# Substitutions in a nanobody against a copper-binding protein

The target is a copper-binding protein from Alphaproteobacteria.

Target sequence: MKFAFALVASLAIVGAAQAQDHGGHGGHAGHEASAAAVEGIGVVRAIDAKKASITINHEPIKALNWPQMTMPFKVSDPAVLANVKVGAKVRFTLKDKKITAIRPF

Starting nanobody, numbered sequentially along the chain like the target: EVQLVESGGGLVQAGGSLRLSCAASGFSVSNALTTWYRQAPGKEREWVAAISNDGSTLYADSVKGRFTISRDNSKNTVYLQMNSLKPEDTAVYYCNVIGFSLGYYWDDYWGQGTQVTVSS

Folding the sequences together gives this model.
């Protein structure tokens, strides 16, 4: 059972979007603000290069209203993972549910 | 199939308390980010509180100190204890879940909501 608007940005939705599912949706979150990249900071807990995935224990991300948690992320390009090691503290850029850049903290 | 059922809403006088429940099936709440949202008629949906898979919590400024989010893994249920309720807390309250147990994929799920009405 789900509401008519299951926006990805239901993670941090406010103020937009009219193009989604659940009756009673704020506008079109994807239209004007789709590209706002979100920065995160965390410690790498696992890397699955085969699935282009990285698990990070990240500090709270205020732009998303996320508390600290450990979760997997897809990366936009496997090359993003090339020099990343488990245990490293990193700064990462999140856009469209994917990590697009990882760099040392 | 993932299902979320909110309950515990009702009519209460200002200053009163309610405890909302979000009972989940089809996944474990200990492997998810659970968030309470609320929406009053004619207004945009407002984020209220969240609890992560490892138990960390975060609250909107408007409810901090009055509301407490918690989780009971044995009942696969997330709660929102709402104290010192005000008329402006009147809304339909929804739980939302993003599950992480299936690796790198995340999708969110929503309940149908429970009405909270705070009279003055």
């Amino acid at each position: 059972m789900k509401f008519a608007f299951a926006l990805v940005a239901s993670l941090a939705i406010v103020g937009a979007a009219q193009a989604q599912d659940h009756g009673g949706h704020g506008g079109h979150a994807g239209h004007e603000a789709s590209a706002a990249a979100v920065e995160g900071i965390g410690v790498v807990r696992a890397i699955d290069a085969k699935k282009a995935s990285i698990t990070i224990n990240h500090e709270p991300i205020k732009a998303l209203n996320w508390p600290q948690m450990t979760m997997p992320f897809k990366v936009s390009d496997p090359a993003v993972l090339a020099n990343v090691k488990v245990g490293a503290k990193v700064r990462f850029t999140l856009k469209d549910k994917k990590i697009t850049a990882i760099r040392p903290f | 199939e993932v299902q979320l059922v909110e309950s515990g809403g009702g009519l209460v006088q200002a200053g009163g308390s309610l405890r909302l429940s979000c009972a989940a099936s089809g996944f474990s709440v200990s492997n998810a980010l659970t968030t309470w949202y609320r929406q009053a008629p004619g207004k945009e949906r407002e984020w209220v509180a969240a609890i992560s898979n490892d138990g960390s919590t975060l609250y909107a400024d408007s409810v901090k100190g009055r509301f407490t989010i918690s989780r009971d893994n044995s009942k696969n249920t997330v709660y929102l204890q709402m104290n010192s309720l005000k008329p402006e807390d009147t809304a339909v309250y929804y739980c939302n879940v993003i599950g992480f147990s299936l690796g790198y994929y995340w999708d969110d799920y929503w309940g149908q909501g429970t009405q909270v009405t705070v009279s003055s």

All structures and effects described here are unverified predictions from a model, not measurements.

## The binder's loops around target Trp66

With L33M, in CDR1, predicted binding goes down sharply. The binder's Leu33 rests against target Trp66, Pro67 and Met69, whereas methionine reaches only Met69, and the nanobody docks differently. In this setting the flexible, unbranched chain seems to hold the hydrophobic patch less well. The starting design remains the incumbent, the best design so far.

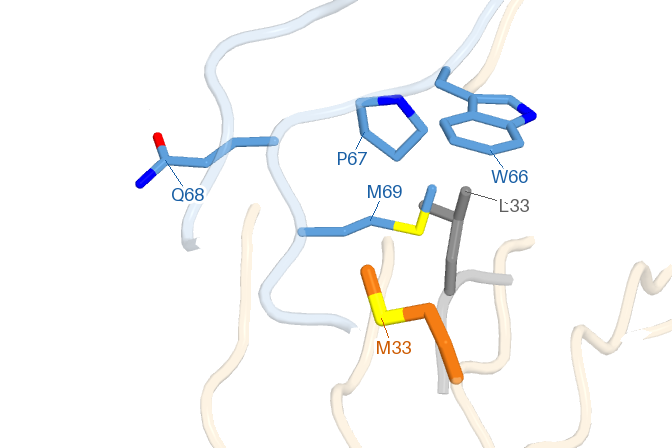
L33M beside target Trp66, Pro67 and Met69, with the old side chain gray, the new one orange and target residues blue. These views use one predicted model apiece and draw its polar contacts as dashes; the discussion ignores those that don't recur across predictions.

The I98L mutant, altered in CDR3, is predicted to perform far worse against the target than the incumbent. The binder's Ile98 has no consistent contact to lose, yet with leucine the model finds no reliable docking. Contacts do not explain this result.

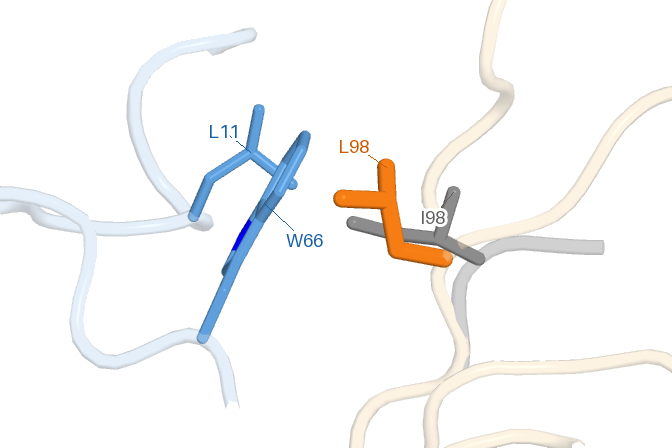
I98L, laid onto the earlier pose, near target Leu11 and Trp66.

Binding after D54N, I98L and D108Y together is predicted to be stronger. In CDR2, Asp54 only grazes the target, but Asn54 lies against target Met69 and hydrogen-bonds to Thr70. In CDR3, two positions that lacked stable contacts now engage: Leu98 meets target Trp66 and Met71, while Tyr108 touches Leu11 and hydrogen-bonds to Trp66. The binder shifts, losing the contacts of its Leu58 with target Asn65 and its Phe100 with Met69.

Removing two negative charges may suit this largely nonpolar surface, although no single substitution can take the credit. Since I98L fares badly alone, its effect evidently depends on context. The triple mutant becomes the incumbent.

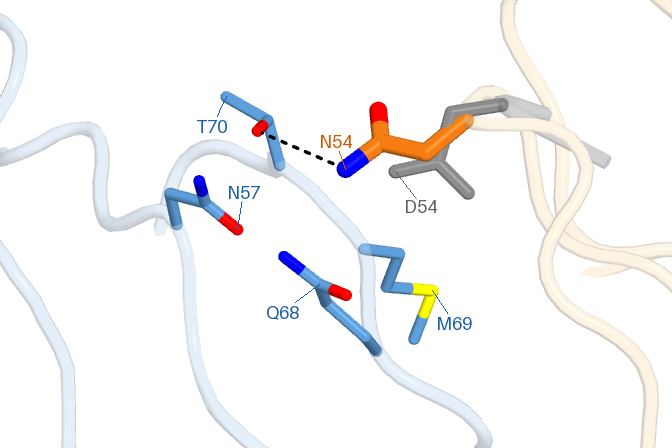
D54N beside target Gln68, Met69 and Thr70.

## CDR2 and CDR3 along target residues 66 to 74

Once L58H is made in CDR2, the binder is expected to grip the target far more loosely than the incumbent does. Leu58 covers the rings of target Trp66 and Pro67, while histidine lies against Gln68 in a different binding orientation. The polar imidazole is probably a poor replacement for an aliphatic group over those rings.

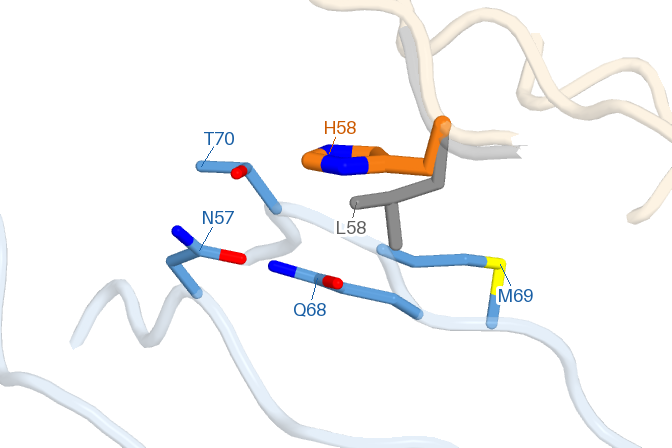
L58H near target Gln68 and Met69, with the old binder laid onto the new pose.

The pair N54R and Y105W pushes predicted binding steeply downward. Arg54 touches target Met69 and Thr70 but lacks the asparagine's hydrogen bond. In CDR3, Trp105 reaches target Pro72 where tyrosine had no lasting partner, and the binder's Trp106 gains Leu94 as the pose adjusts. A long, charged side chain may be unwelcome at position 54, but the two effects cannot be separated.

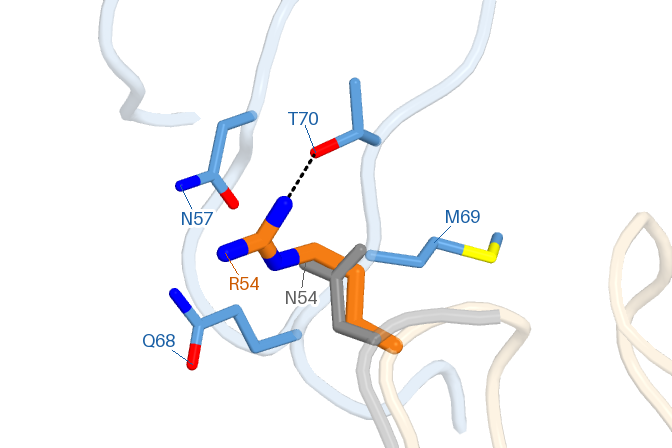
N54R beside target Gln68, Met69 and Thr70.

Carrying Y105F, the nanobody is predicted to bind about as well as the incumbent. Neither ring makes a persistent target contact, so the hydroxyl appears dispensable in this background. A shift restores the contact between binder Phe100 and target Met69 without a net benefit, and Tyr105 stays.

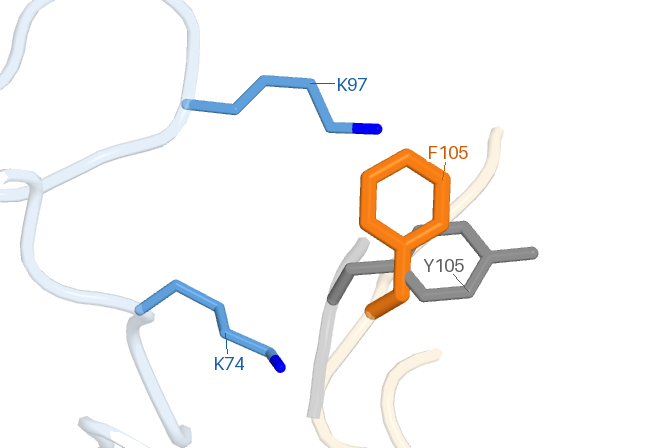
Y105F near target Lys74 and Lys97.

With N53Y, in CDR2, modelled binding falls a long way. The binder's Asn53 hydrogen-bonds to the backbone of target Thr70, and the tyrosine mutant has no dependable docked structure. A backbone bond requires close approach and suitable geometry, which a bulky ring probably cannot provide here.

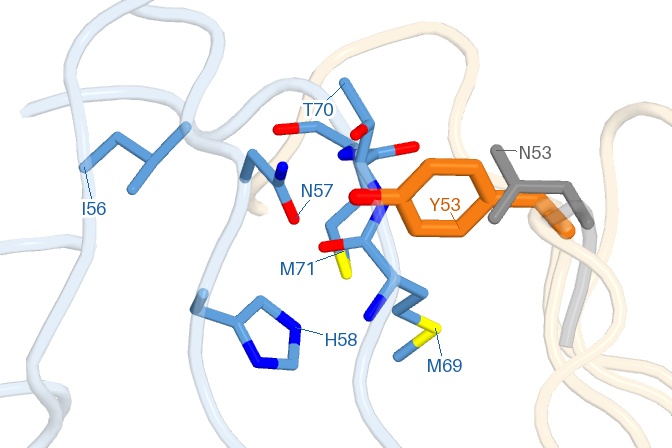
N53Y, laid onto the earlier pose, near target Met69, Thr70 and Met71.

The mutant combining N54S and Y105F performs worse than the incumbent in the model. Ser54 hydrogen-bonds to target Gln68, including its backbone, but gives up the asparagine's contacts with Met69 and Thr70. Phe105 remains unengaged, and binder Trp106 picks up target Leu94 as the pose moves. Because Y105F alone is neutral, serine is the likelier cause: its new hydrogen bonds apparently do not repay the lost contacts.

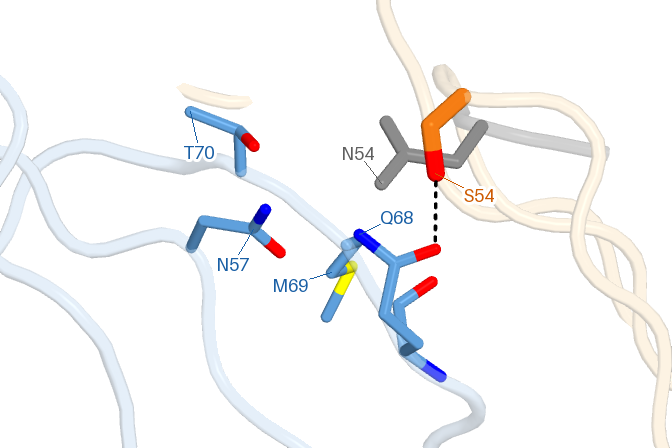
N54S beside target Gln68, Met69 and Thr70.

Binding after the CDR2 substitutions A50P, S56N and T57G is predicted to be much weaker. The pose shifts, yet the contacts change little. Pro50 meets target Pro67 as alanine does, Asn56 keeps the contact with Gln68 and adds a bond to its backbone, and position 57 still only brushes Pro67. The cause may lie within the nanobody, since proline restricts a backbone and glycine loosens it.

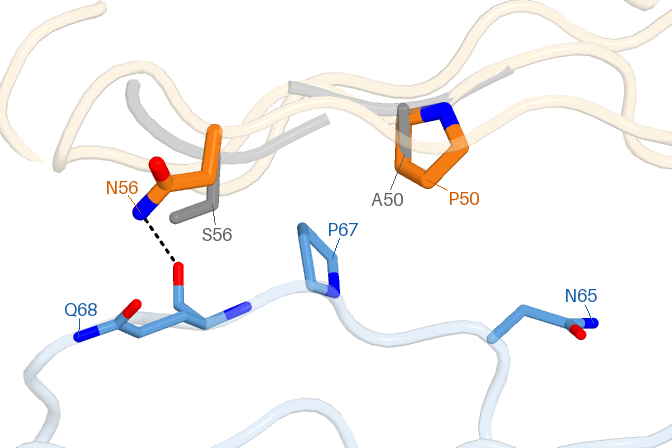
S56N and A50P near target Asn65, Pro67 and Gln68, with the old binder laid onto the new pose.

Once S52W is made in CDR2, the predicted grip is far looser than the incumbent's. Ser52 nestles against target Pro67 and Met69 while hydrogen-bonding to the Gln68 backbone. With tryptophan, no convincing complex forms in the model, which suggests that this close-fitting site has no room for an indole.

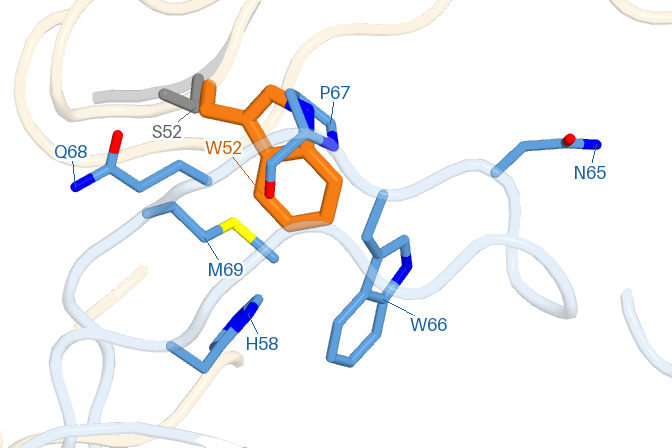
S52W, laid onto the earlier pose, near target Pro67, Gln68 and Met69.

Together, Y104W and Y105W leave predicted binding about where it is. The binder's Tyr104 hydrogen-bonds to target Asp48 and lies against it, Lys51, Ser53 and Lys74. Trp104 keeps none of these contacts, but in the shifted pose Trp105 takes up target Ser53, Pro72 and Lys74. One CDR3 ring seems to compensate for the other, and the incumbent is retained.

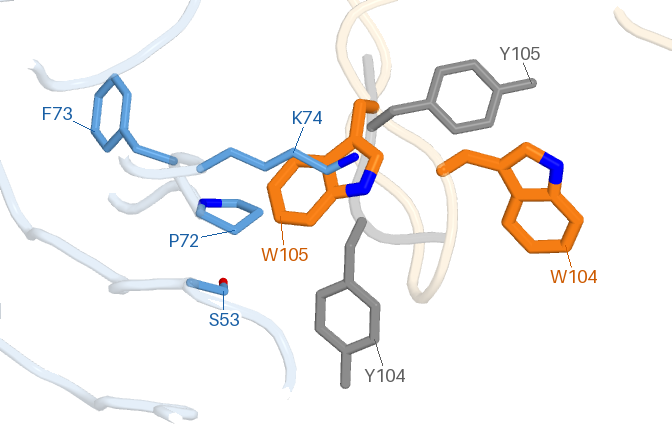
Y104W and Y105W near target Ser53, Pro72 and Lys74, with the old binder laid onto the new pose.

Carrying N54I, the nanobody is predicted to be a stronger binder than the incumbent. Isoleucine forfeits the hydrogen bond to target Thr70 and, with some repositioning, lies against both Gln68 and Met69. This single substitution suggests that a compact hydrophobic group, covering the methionine and the glutamine's methylenes, is worth more here than the polar bond. The mutant is the new incumbent.

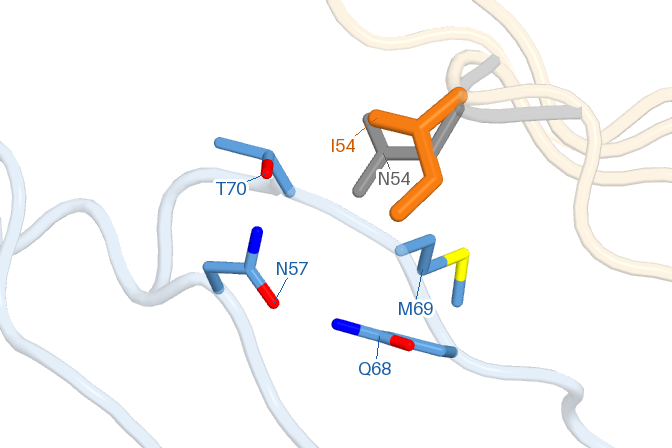
N54I near target Gln68, Met69 and Thr70, with the old binder laid onto the new pose.

## CDR1 and the aromatic residues of CDR3

With L33M and Y109F, predicted binding goes up. This time the binder's Met33 preserves the leucine's contacts with target Trp66, Pro67 and Met69. Phe109, in CDR3, skims target Phe5, where tyrosine had no regular contact. As the binder resettles, its Tyr105 gains packing against target Lys97 and a hydrogen bond to that residue's backbone.

The benefit may come from this resettling and cannot be assigned to either substitution. Methionine, so costly in the starting design, fits among different companions. Both substitutions pass into the incumbent.

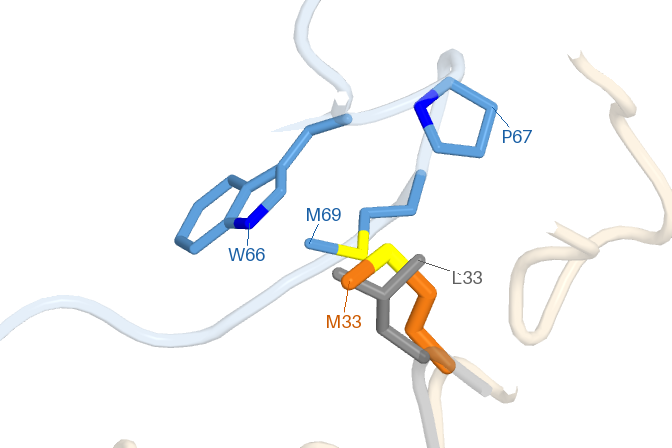
L33M beside target Trp66, Pro67 and Met69.

The mutant with M33W and Y108D is predicted to fare far worse than the incumbent, and it has no well-defined binding pose. Tryptophan may overfill the site that Met33 occupies against target Trp66, Pro67 and Met69. Although Tyr108 now touches target Phe5 and Trp66 only lightly, aspartate would bring a charge near those rings. Either could be responsible.

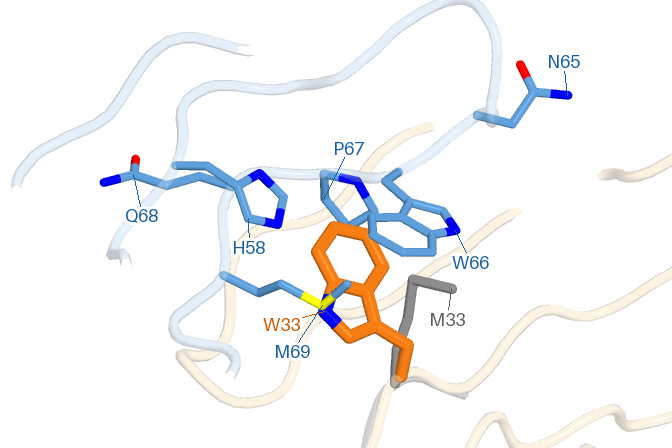
M33W, laid onto the earlier pose, near target Trp66, Pro67 and Met69.

Binding after M33F, F100M and W106E is much weaker in the model. Phe33 keeps the methionine's partners, but Met100 retains only target Met71, losing Met69 and Pro72. The binder's Trp106 spans target Trp66, Met71, Phe73, Leu94 and Lys97, with a backbone hydrogen bond to Lys97; glutamate merely grazes Ala4 and Lys97.

In the shifted pose, binder Leu98 also leaves target Trp66, and Tyr105 trades Lys74 for Met71. Stripping the CDR3 rings from a hydrophobic surface is the most plausible explanation, though no substitution is tested alone.

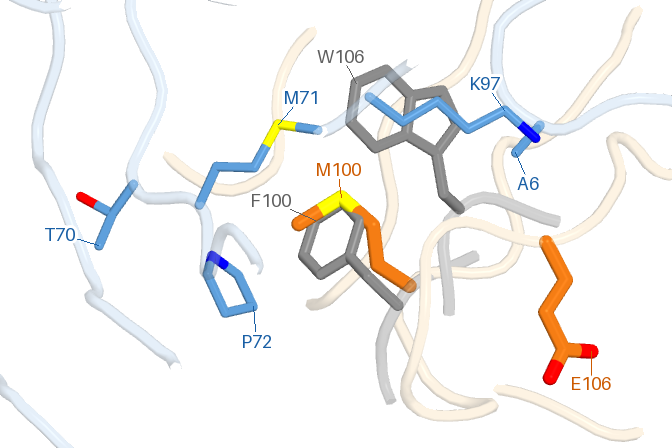
W106E and F100M near target Met71, Pro72 and Lys97, with the old binder laid onto the new pose.

Once I54S, Y105F and Y108E are made, the binder is expected to hold the target far more loosely. Ser54 exchanges packing on target Gln68 and Met69 for a hydrogen bond to Gln68, and binder Ser56 moves its own bond off the Gln68 backbone to the side chain. Glu108 scarcely reaches target Ala4 in the altered pose.

Tyr105 by now lies against target Phe73, Lys74 and Lys97 and bonds to the backbones of both lysines, whereas Phe105 keeps only the packing on Lys74. The hydroxyl that was dispensable earlier may therefore matter here, although all three substitutions could contribute.

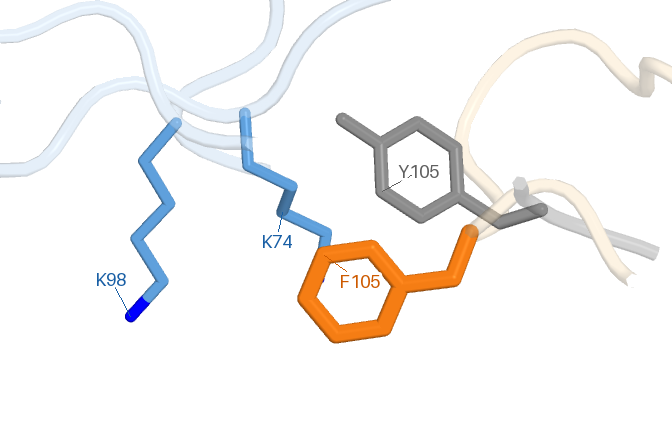
Y105F near target Lys74 and Lys98, with the old binder laid onto the new pose.

The combination I54Y, W106I and Y108D drives predicted binding far downward, leaving no trustworthy pose. Isoleucine at 106 is hydrophobic but probably too small to cover the surface from target Trp66 to Leu94 as tryptophan does. Extra bulk beside target Gln68 and Met69, or the charge at binder position 108, could also be at fault.

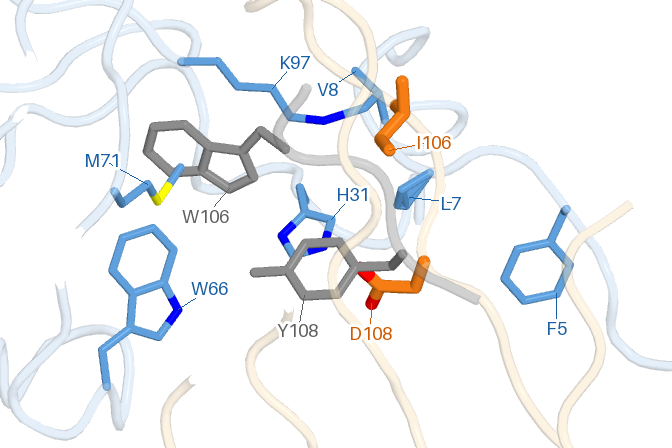
W106I and Y108D, laid onto the earlier pose, near target Phe5, Trp66, Met71 and Lys97.

Carrying S52N, L98A and Y105A, the nanobody is probably a far weaker binder than the incumbent, and the model cannot place it with confidence. The alanines remove the side chains that meet target Trp66 and the Phe73, Lys74 and Lys97 patch. Asparagine may also crowd the serine's site beside target Pro67 and Met69. Their separate contributions are unknown.

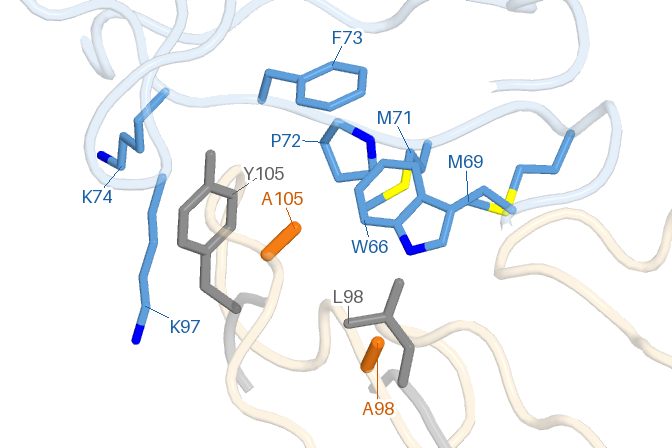
Y105A and L98A near target Trp66, Phe73, Lys74 and Lys97.

## CDR2 beside target Gln68

With I54V, predicted binding stays put. Valine, one carbon shorter, keeps target Gln68 but loses Met69 as the pose adjusts. Reaching Met69 thus seems unnecessary, and the compact, branched, nonpolar character shared by both residues may matter more. Ile54 is kept.

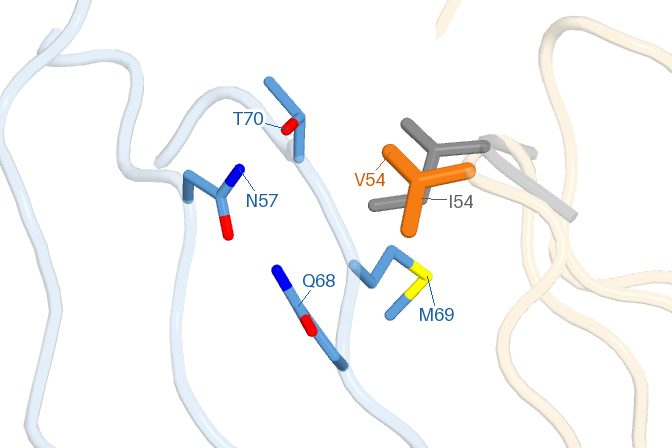
I54V beside target Gln68, Met69 and Thr70.

## The interface as a whole

The best design carries L33M, D54I, I98L, D108Y and Y109F. It is predicted to bind far better than the starting nanobody, through a confidently modelled interface.

Its sequence is: EVQLVESGGGLVQAGGSLRLSCAASGFSVSNAMTTWYRQAPGKEREWVAAISNIGSTLYADSVKGRFTISRDNSKNTVYLQMNSLKPEDTAVYYCNVLGFSLGYYWDYFWGQGTQVTVSS

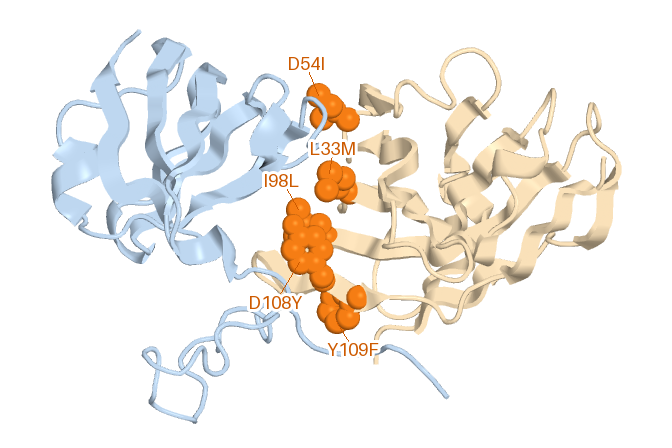
The whole final complex, with the target pale blue, the binder pale orange and side chains that differ from the start shown as orange spheres.

The predictions favor a binder that covers the target's Trp66–Pro67 loop and the following strand with nonpolar side chains, while hydrogen-bonding to exposed backbone. On the binder, that means small, polar Ser52 and Asn53 against the backbones of target Gln68 and Thr70, isoleucine or valine at 54, and leucine at 58 over target Trp66 and Pro67. Position 33 takes leucine or methionine, depending on the rest of the design, and Leu98 is favored only in combination.

In CDR3, the favored design keeps Phe100 over target Met69, Met71 and Pro72, Trp106 across the hydrophobic patch around target Phe73, and Tyr105 bonded to the backbones of target Lys74 and Lys97. The models disfavor bulky rings at binder positions 52 and 53 and histidine at 58. On the weaker evidence of combined substitutions, they also disfavor serine, arginine or tyrosine at 54, aromatics at 33, smaller residues at 106 and acidic ones at 108. Additional hydrogen bonds alone do not ensure better predicted binding, and a substitution judged in one background may behave differently in another.